# Nanobody mutants against a ribonuclease P protein

The target is the protein component of ribonuclease P from Chloroflexota, part of the enzyme that trims precursor tRNAs. The site spans helices, strands and loops, and mixes exposed hydrophobic side chains with charged ones.

Target sequence: MYMQKEMRLTSSSDFANVRVLGNSWSDNFFVLAACRRVHFLINEDYQSRFGFVVSKKIGNAVVRNKCKRRMRESAKLLNVITGYDIVFIARRNASVASFQEVCGSMSRLVDKADLSLVA

Starting nanobody (VHH): QWQLVESGGGLVQAGGSLRLSCTASGFTFTDFIMGWYRQTAGNEREWVAAIVSNGGSAYADSVKGRFTISRDNAKNTVYLQMNSLKPEDTAVYYCAAAEGGPRPSRKPKLYWGQGTPVTVSS

Structure prediction before any mutation:
Amino acid sequence: MYMQKEMRLTSSSDFANVRVLGNSWSDNFFVLAACRRVHFLINEDYQSRFGFVVSKKIGNAVVRNKCKRRMRESAKLLNVITGYDIVFIARRNASVASFQEVCGSMSRLVDKADLSLVA
Amino acid sequence: QWQLVESGGGLVQAGGSLRLSCTASGFTFTDFIMGWYRQTAGNEREWVAAIVSNGGSAYADSVKGRFTISRDNAKNTVYLQMNSLKPEDTAVYYCAAAEGGPRPSRKPKLYWGQGTPVTVSS
Repeated sequence: MYMQKEMRLTSSSDFANVRVLGNSWSDNFFVLAACRRVHFLINEDYQSRFGFVVSKKIGNAVVRNKCKRRMRESAKLLNVITGYDIVFIARRNASVASFQEVCGSMSRLVDKADLSLVA
Repeated sequence: QWQLVESGGGLVQAGGSLRLSCTASGFTFTDFIMGWYRQTAGNEREWVAAIVSNGGSAYADSVKGRFTISRDNAKNTVYLQMNSLKPEDTAVYYCAAAEGGPRPSRKPKLYWGQGTPVTVSS
């Protein structure tokens, strides 16, 4: 099942804002970059949005598309707080990671960033 | 106890310039993303620009190339240099301070100034 449109980062300026205004955390598989959504700081908690970056260094189009699809599937399993733009950037090891390794890494990075909605 | 005090607003002709200032107290300035927002009557506040403690900054498309945000962490002050002003820039401008990171046990803080009016005449 694909991620809802409202939960996807789509604007190039929003990706650039995360890069410029945000903080990052990394492990062997991914870099997580995240920042507070600046357009919507006013009166409402807005859904967090996910972006996925897989550079051409990772592999050919087939490898990259598979990696990105796994990242999207993994992101559906995350339980994150509202109000953030969250970008996962694949590192080289992500292209050969199992789905379990992808999920474990992305969850661990969300926890490191204090973005987990856990009681 | 916290305070955000804006200054520098006023009346200016189209094509002119203004420099807004906002001085903060009562919180650790470098922990906060500083920003400028503006509001016209009957509308929600619109984001204008934001700047993080290391100087990284971002702008709304409507002001890119005309406005520059900066901050002086030693003076707890954020600035908005507004050049090439247009009548559409007429608004009340608000300084905002937002905690950049999440807080595990509470909602991240968001502080607003009282606003400084800017009128750009044609």

Nothing here has been assayed: both the structures and the effects on binding are model predictions. Residues are numbered sequentially along each chain, without an antibody scheme. All mutations are in the binder, and each mutant is built from and compared with the template, the best design so far.

At the start, the binder's CDR2 lies against target Leu21, its framework meets the target loop from Val38 to Ile42, and its CDR3 reaches target Arg36, Tyr84, Asp114 and Leu115.

(1) Two mutations are made to the binder, G56W and P102H, and the predicted outcome for binding is a steep decline. In the template, binder Gly56 in CDR2 grazes target Val20 and Leu21, while Pro102 in CDR3 rests against target Tyr84, Asp114 and Leu115. Histidine replaces that compact, rigid ring with a polar one, but the mutant cannot be placed reliably, and neither mutation can be singled out.

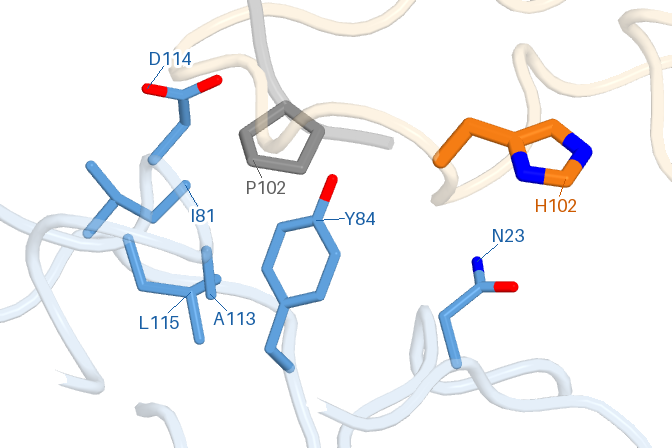
P102H overlaid on the template pose near target Tyr84, Asp114 and Leu115, with the old side chain gray, the new one orange and target residues blue. In every panel, a dashed line is a polar contact in that particular model; the text counts only contacts that most of the models share.

(2) The predicted affinity conferred by G56W with G101F falls far below the template's. Binder Gly101 in CDR3 only brushes target Tyr84, as binder Gly56 does target Val20 and Leu21. No dependable binding geometry emerges. Two aromatic side chains in place of glycines may crowd the interface or restrict the loops.

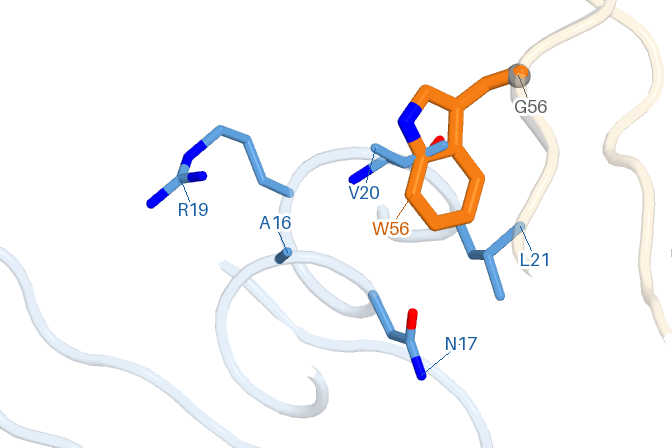
G56W overlaid on the template pose beside target Arg19, Val20 and Leu21.

(3) The G56M/S57V mutant is predicted to bind the target much worse. Both CDR2 positions originally sit at the edge of target Val20 and Leu21. Hydrophobic replacements might seem suited to those neighbours, yet the model finds no convincing complex, leaving no new contacts to explain the loss.

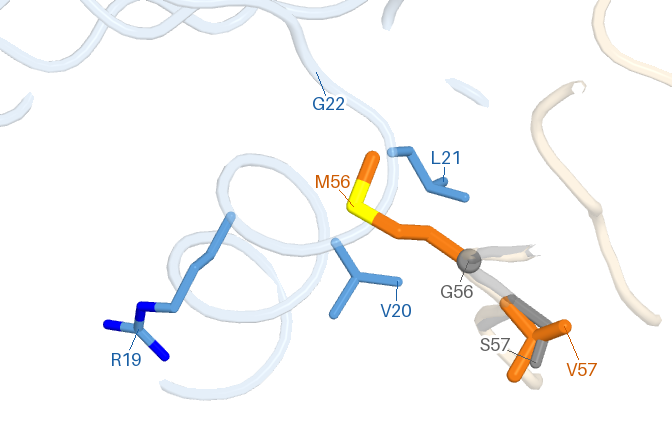
G56M and S57V overlaid on the template pose near target Arg19 to Gly22.

(4) If G56V and S57Y are applied to the binder, binding is expected to drop sharply. A branched side chain and an aromatic ring replace two small residues that skim target Val20 and Leu21, and the binder's placement again becomes uncertain. This stretch of CDR2 may tolerate paired increases in bulk poorly.

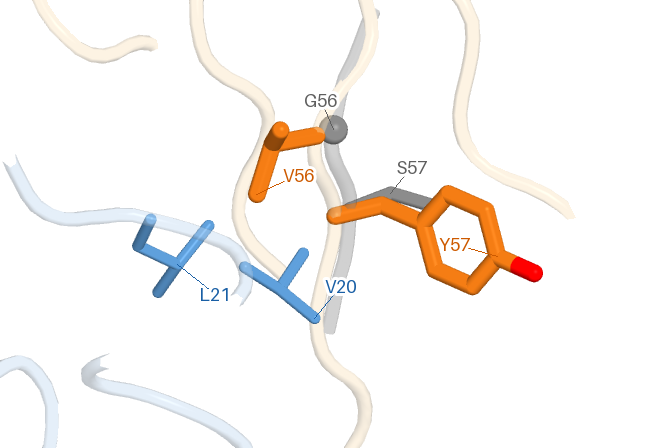
G56V and S57Y overlaid on the template pose beside target Val20 and Leu21.

(5) What V52L with S57T produces is far weaker predicted binding. In the template, binder Val52 presses on target Leu21, and binder Ser57 makes only glancing contact nearby. Each mutation adds just one carbon, yet no reliable pose remains, suggesting that the fit around target Leu21 is sensitive to shape.

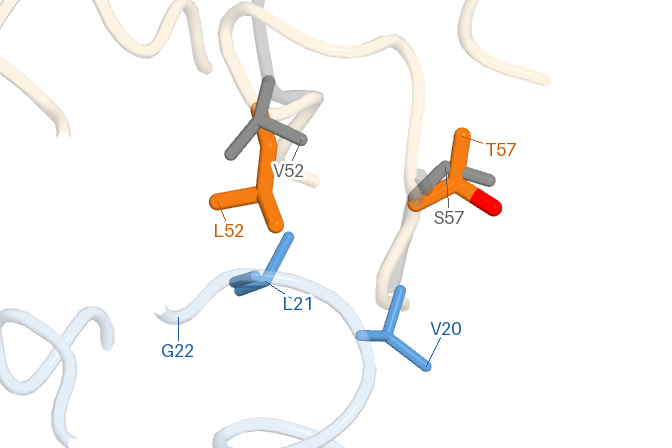
V52L and S57T overlaid on the template pose near target Val20, Leu21 and Gly22.

(6) Adding S57A and A98F to the binder is predicted to make binding tighter. Binder Ala98 in CDR3 scarcely reaches target Arg36 and Leu41, whereas Phe98 lies against target Val38 and Leu41. Binder Ala57 keeps only a faint contact with target Val20, and binder Lys109 gains a backbone hydrogen bond to target Arg36. Covering the hydrophobic loop with a ring is the likeliest benefit, although the mutations are not tested separately. This mutant becomes the template.

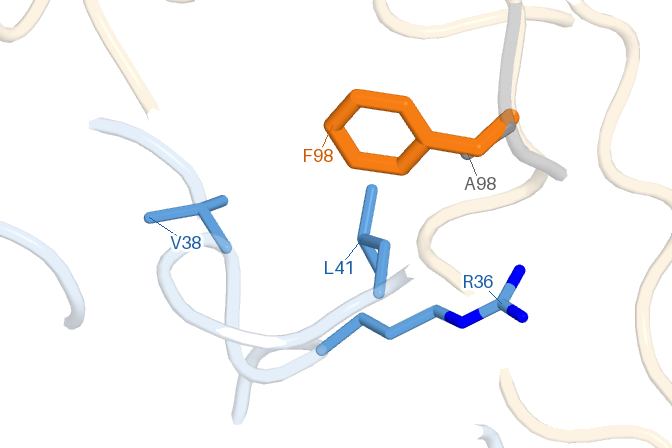
A98F with target Arg36, Val38 and Leu41.

(7) The binder receives V52Y and A57F, and the computed outcome is a decline in binding. Binder Tyr52 retains target Leu21, reaches Cys35 and hydrogen-bonds to the Arg36 backbone, while binder Phe57 hardly engages the target. The pose shifts, bringing binder Ile33 onto target Arg36 and binder Phe98 onto target Phe40. However, binder Ala50 and Ala58 leave target Leu21, and binder Tyr37 leaves target Leu41. The new contacts apparently fail to repay the displaced ones.

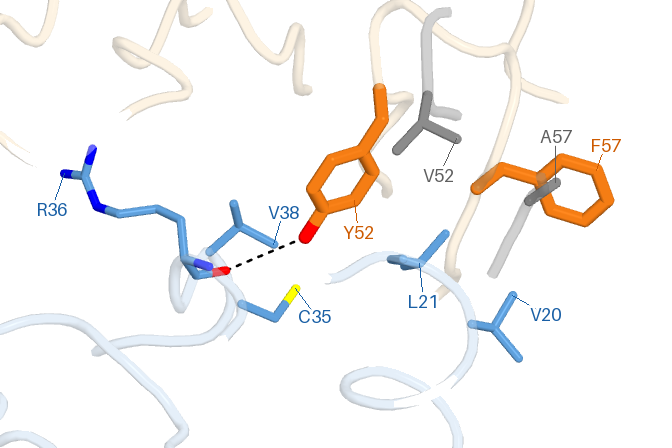
V52Y and A57F with target Val20, Leu21, Cys35 and Arg36.

(8) The modelled affinity conferred by P102Y and K109Q trails the template's by a wide margin. Binder Tyr102 contacts target Ile81 and Asp114, giving up proline's packing against target Tyr84 and Leu115. Binder Gln109 loses the backbone hydrogen bond to target Arg36 and finds no lasting partner. Binder Gly101 also loses a backbone hydrogen bond to target Tyr84, and binder Pro104 leaves target Asp114, suggesting that CDR3 is less well seated.

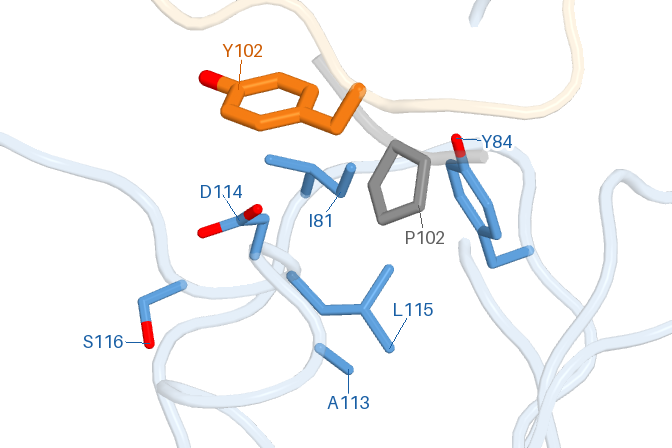
P102Y with target Ile81, Tyr84, Asp114 and Leu115.

(9) The F98W mutant is predicted to bind the target better. Binder Trp98 keeps target Leu41 and exchanges target Val38 for Arg36. The broader indole plausibly suits a surface formed by leucine and arginine side chains, and here the gain belongs to a single mutation. The binder Gly101 and Pro104 contacts lost in mutant 8 disappear here too, so they seem dispensable. Trp98 is carried forward.

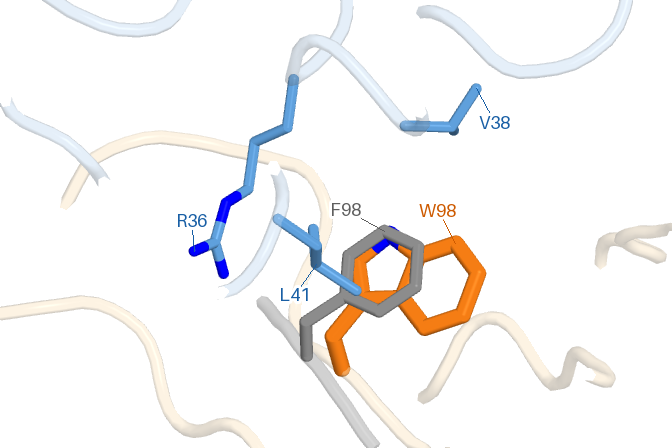
F98W with target Arg36, Val38 and Leu41.

(10) If G56R and P108Y are applied, predicted binding goes down. Both positions previously make only marginal contact. Binder Arg56 now leans on target Val20 and hydrogen-bonds to the backbone of target Arg19 and Val20. In CDR3, Tyr108 packs against target Arg36 and Glu44, with hydrogen bonds to Arg36 and the Leu41 backbone. Binder Pro104 regains target Asp114, while binder Pro102 loses target Ile81. These mostly richer contacts do not explain the decline; burying polar groups or losing proline's rigidity may carry a cost.

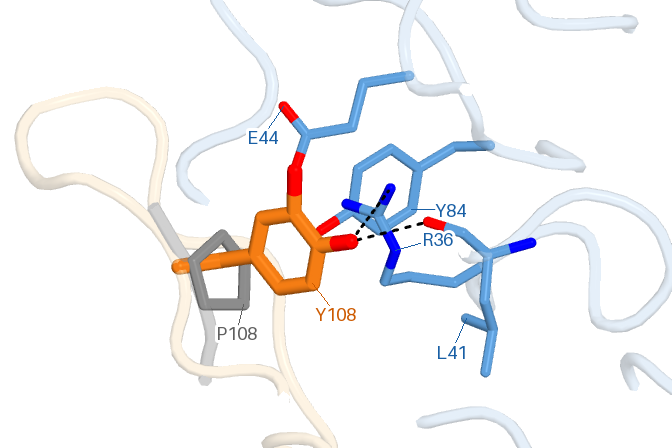
P108Y with target Arg36, Leu41, Glu44 and Tyr84.

(11) What V52I with W98K produces is much weaker modelled binding. The template's Val52 sits on target Leu21 and its Trp98 on target Arg36 and Leu41, but the mutant has no trustworthy pose. Lysine removes the aromatic surface and would bring positive charge near target Arg36, though the larger residue at binder position 52 may also contribute.

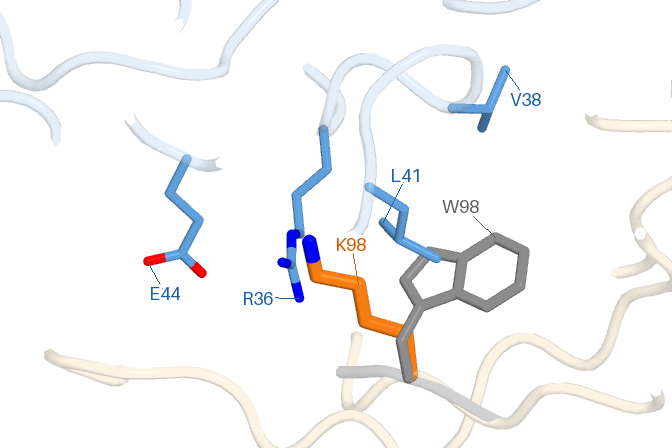
W98K overlaid on the template pose near target Arg36, Val38, Leu41 and Glu44.

(12) Adding G101R and K109R should, by prediction, make binding tighter. Where binder Gly101 only brushes target Tyr84, Arg101 extends lightly across target Asn23, Trp25, Tyr84, Lys112 and Asp114. Binder Arg109, like the lysine, just grazes target Arg36, and binder Pro104 again rests on target Asp114. Attraction between Arg101 and that aspartate may help, but such faint contacts do not establish a cause. Both mutations enter the template.

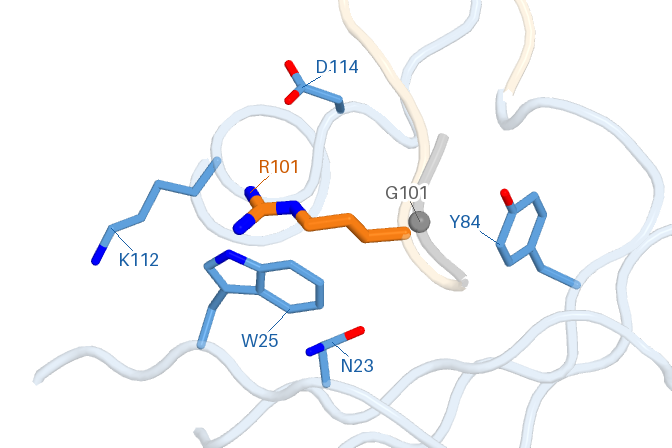
G101R with target Asn23, Trp25, Tyr84, Lys112 and Asp114.

(13) The mutations W98E and P104Y are made, and the predicted outcome is a large decline in binding. Binder Glu98 forms a salt bridge with target Arg36 but no longer covers target Leu41. Binder Tyr104 trades packing on target Asp114 for a backbone hydrogen bond to it and reaches target Val118. Binder Pro108 gains target Arg36, while binder Pro102 loses target Ile81 and Asp114. The polar gains appear to be a poor exchange for the lost packing.

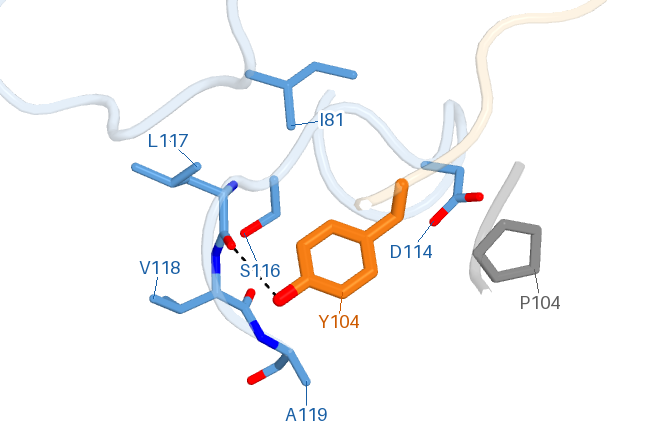
P104Y near target Ile81, Asp114 and Val118, with the template overlaid on the mutant's pose.

(14) The expected affinity conferred by G56S and W98R lies far below the template's. Binder Ser56 remains at the fringe of target Val20 and Leu21. Binder Arg98 hydrogen-bonds to the backbone of target Arg37 and abandons target Leu41, as do binder Tyr37 and Leu110; binder Pro102 also loses target Ile81. Gains elsewhere, including a salt bridge from binder Lys107 to target Asp45, seem unable to offset the uncovering of that leucine.

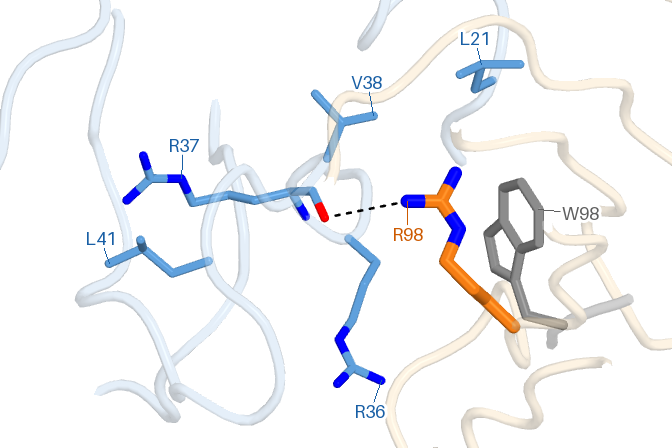
W98R with target Arg36, Arg37, Val38 and Leu41.

(15) The G56R/P102G mutant is computed to bind the target worse. Binder Arg56 repeats its hydrogen bonds to the backbone of target Arg19 and Val20. Binder Gly102 makes a backbone hydrogen bond to target Tyr84 but lacks the ring that fits among target Ile81, Tyr84, Asp114 and Leu115. Binder Tyr37 and Trp98 also lose target Leu41, and binder Arg45 loses target Ile42. A more flexible CDR3 may loosen the wider interface.

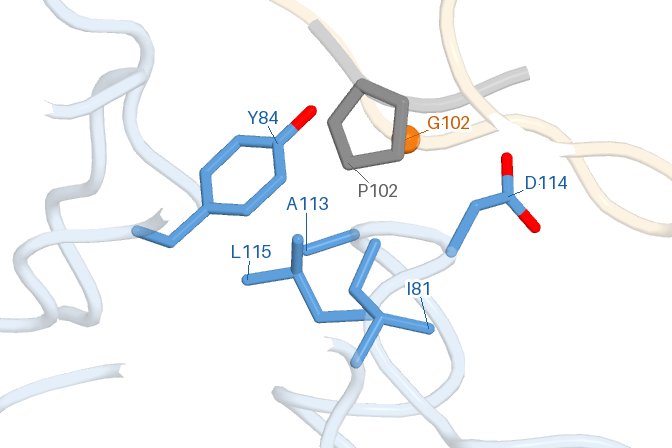
P102G with target Ile81, Tyr84, Asp114 and Leu115.

(16) If E99W and R101V are applied, binding is predicted to fall. Binder Glu99 in CDR3 lies just within reach of target Arg36, whereas Trp99 makes no persistent contact. Binder Val101 retains only light contact with target Asn23 and Tyr84. The mutations may remove weak attractions to target Arg36 and Asp114 while adding hydrophobic surface that finds little to cover.

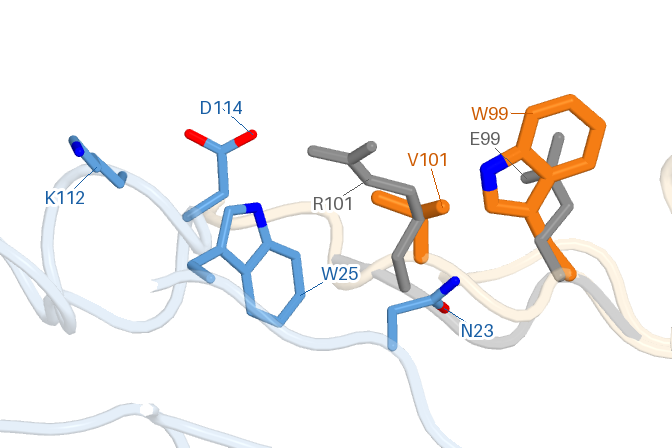
R101V and E99W with target Asn23, Trp25, Lys112 and Asp114.

(17) What V52R with A58W produces is far weaker predicted binding. Both CDR2 positions keep their contact with target Leu21. Binder Arg52 adds a hydrogen bond to the backbone of target Gly22, while binder Trp58 bonds to the backbone of target Ser13 and spreads over Ala16, Asn17 and Val20. The contacts do not account for the loss, although it agrees with the other mutants that enlarge CDR2.

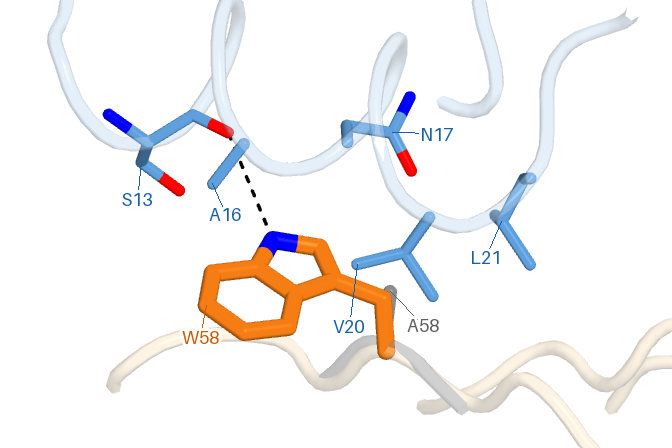
A58W with target Ser13, Ala16, Asn17, Val20 and Leu21.

The best design overall is mutant 12. It carries S57A, A98W, G101R and K109R relative to the start and is predicted to bind far better, with a confidently modelled interface.

Final sequence: QWQLVESGGGLVQAGGSLRLSCTASGFTFTDFIMGWYRQTAGNEREWVAAIVSNGGAAYADSVKGRFTISRDNAKNTVYLQMNSLKPEDTAVYYCAAWEGRPRPSRKPRLYWGQGTPVTVSS

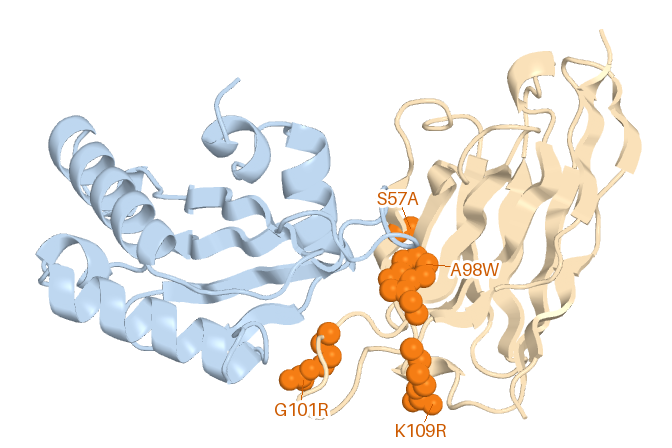
The final complex, with the target pale blue, the binder pale orange and side chains that differ from the start as orange spheres.

The predictions favor a binder that covers three largely hydrophobic patches. At the first, target Leu41 is covered by binder Tyr37, Leu110 and an aromatic residue at position 98, where tryptophan outperforms phenylalanine. Alongside, binder Trp47 meets target Val38 and His39, and binder Arg45 and Trp112 meet target Ile42, although these framework positions are not varied. At the second, target Leu21 is held by small nonpolar residues, binder Ala50, Val52 and Ala58. At the third, binder Pro102 fits against target Ile81, Tyr84, Asp114 and Leu115, supported by binder Pro104. Arginines at binder positions 101 and 109 are favored as a pair.

The predictions disfavor a charge at binder position 98, replacement of the CDR3 prolines, and larger side chains at binder positions 52, 56, 57 and 58, though each of these trends rests on double mutants. On this target, added hydrogen bonds or salt bridges are not predicted to make up for lost hydrophobic packing.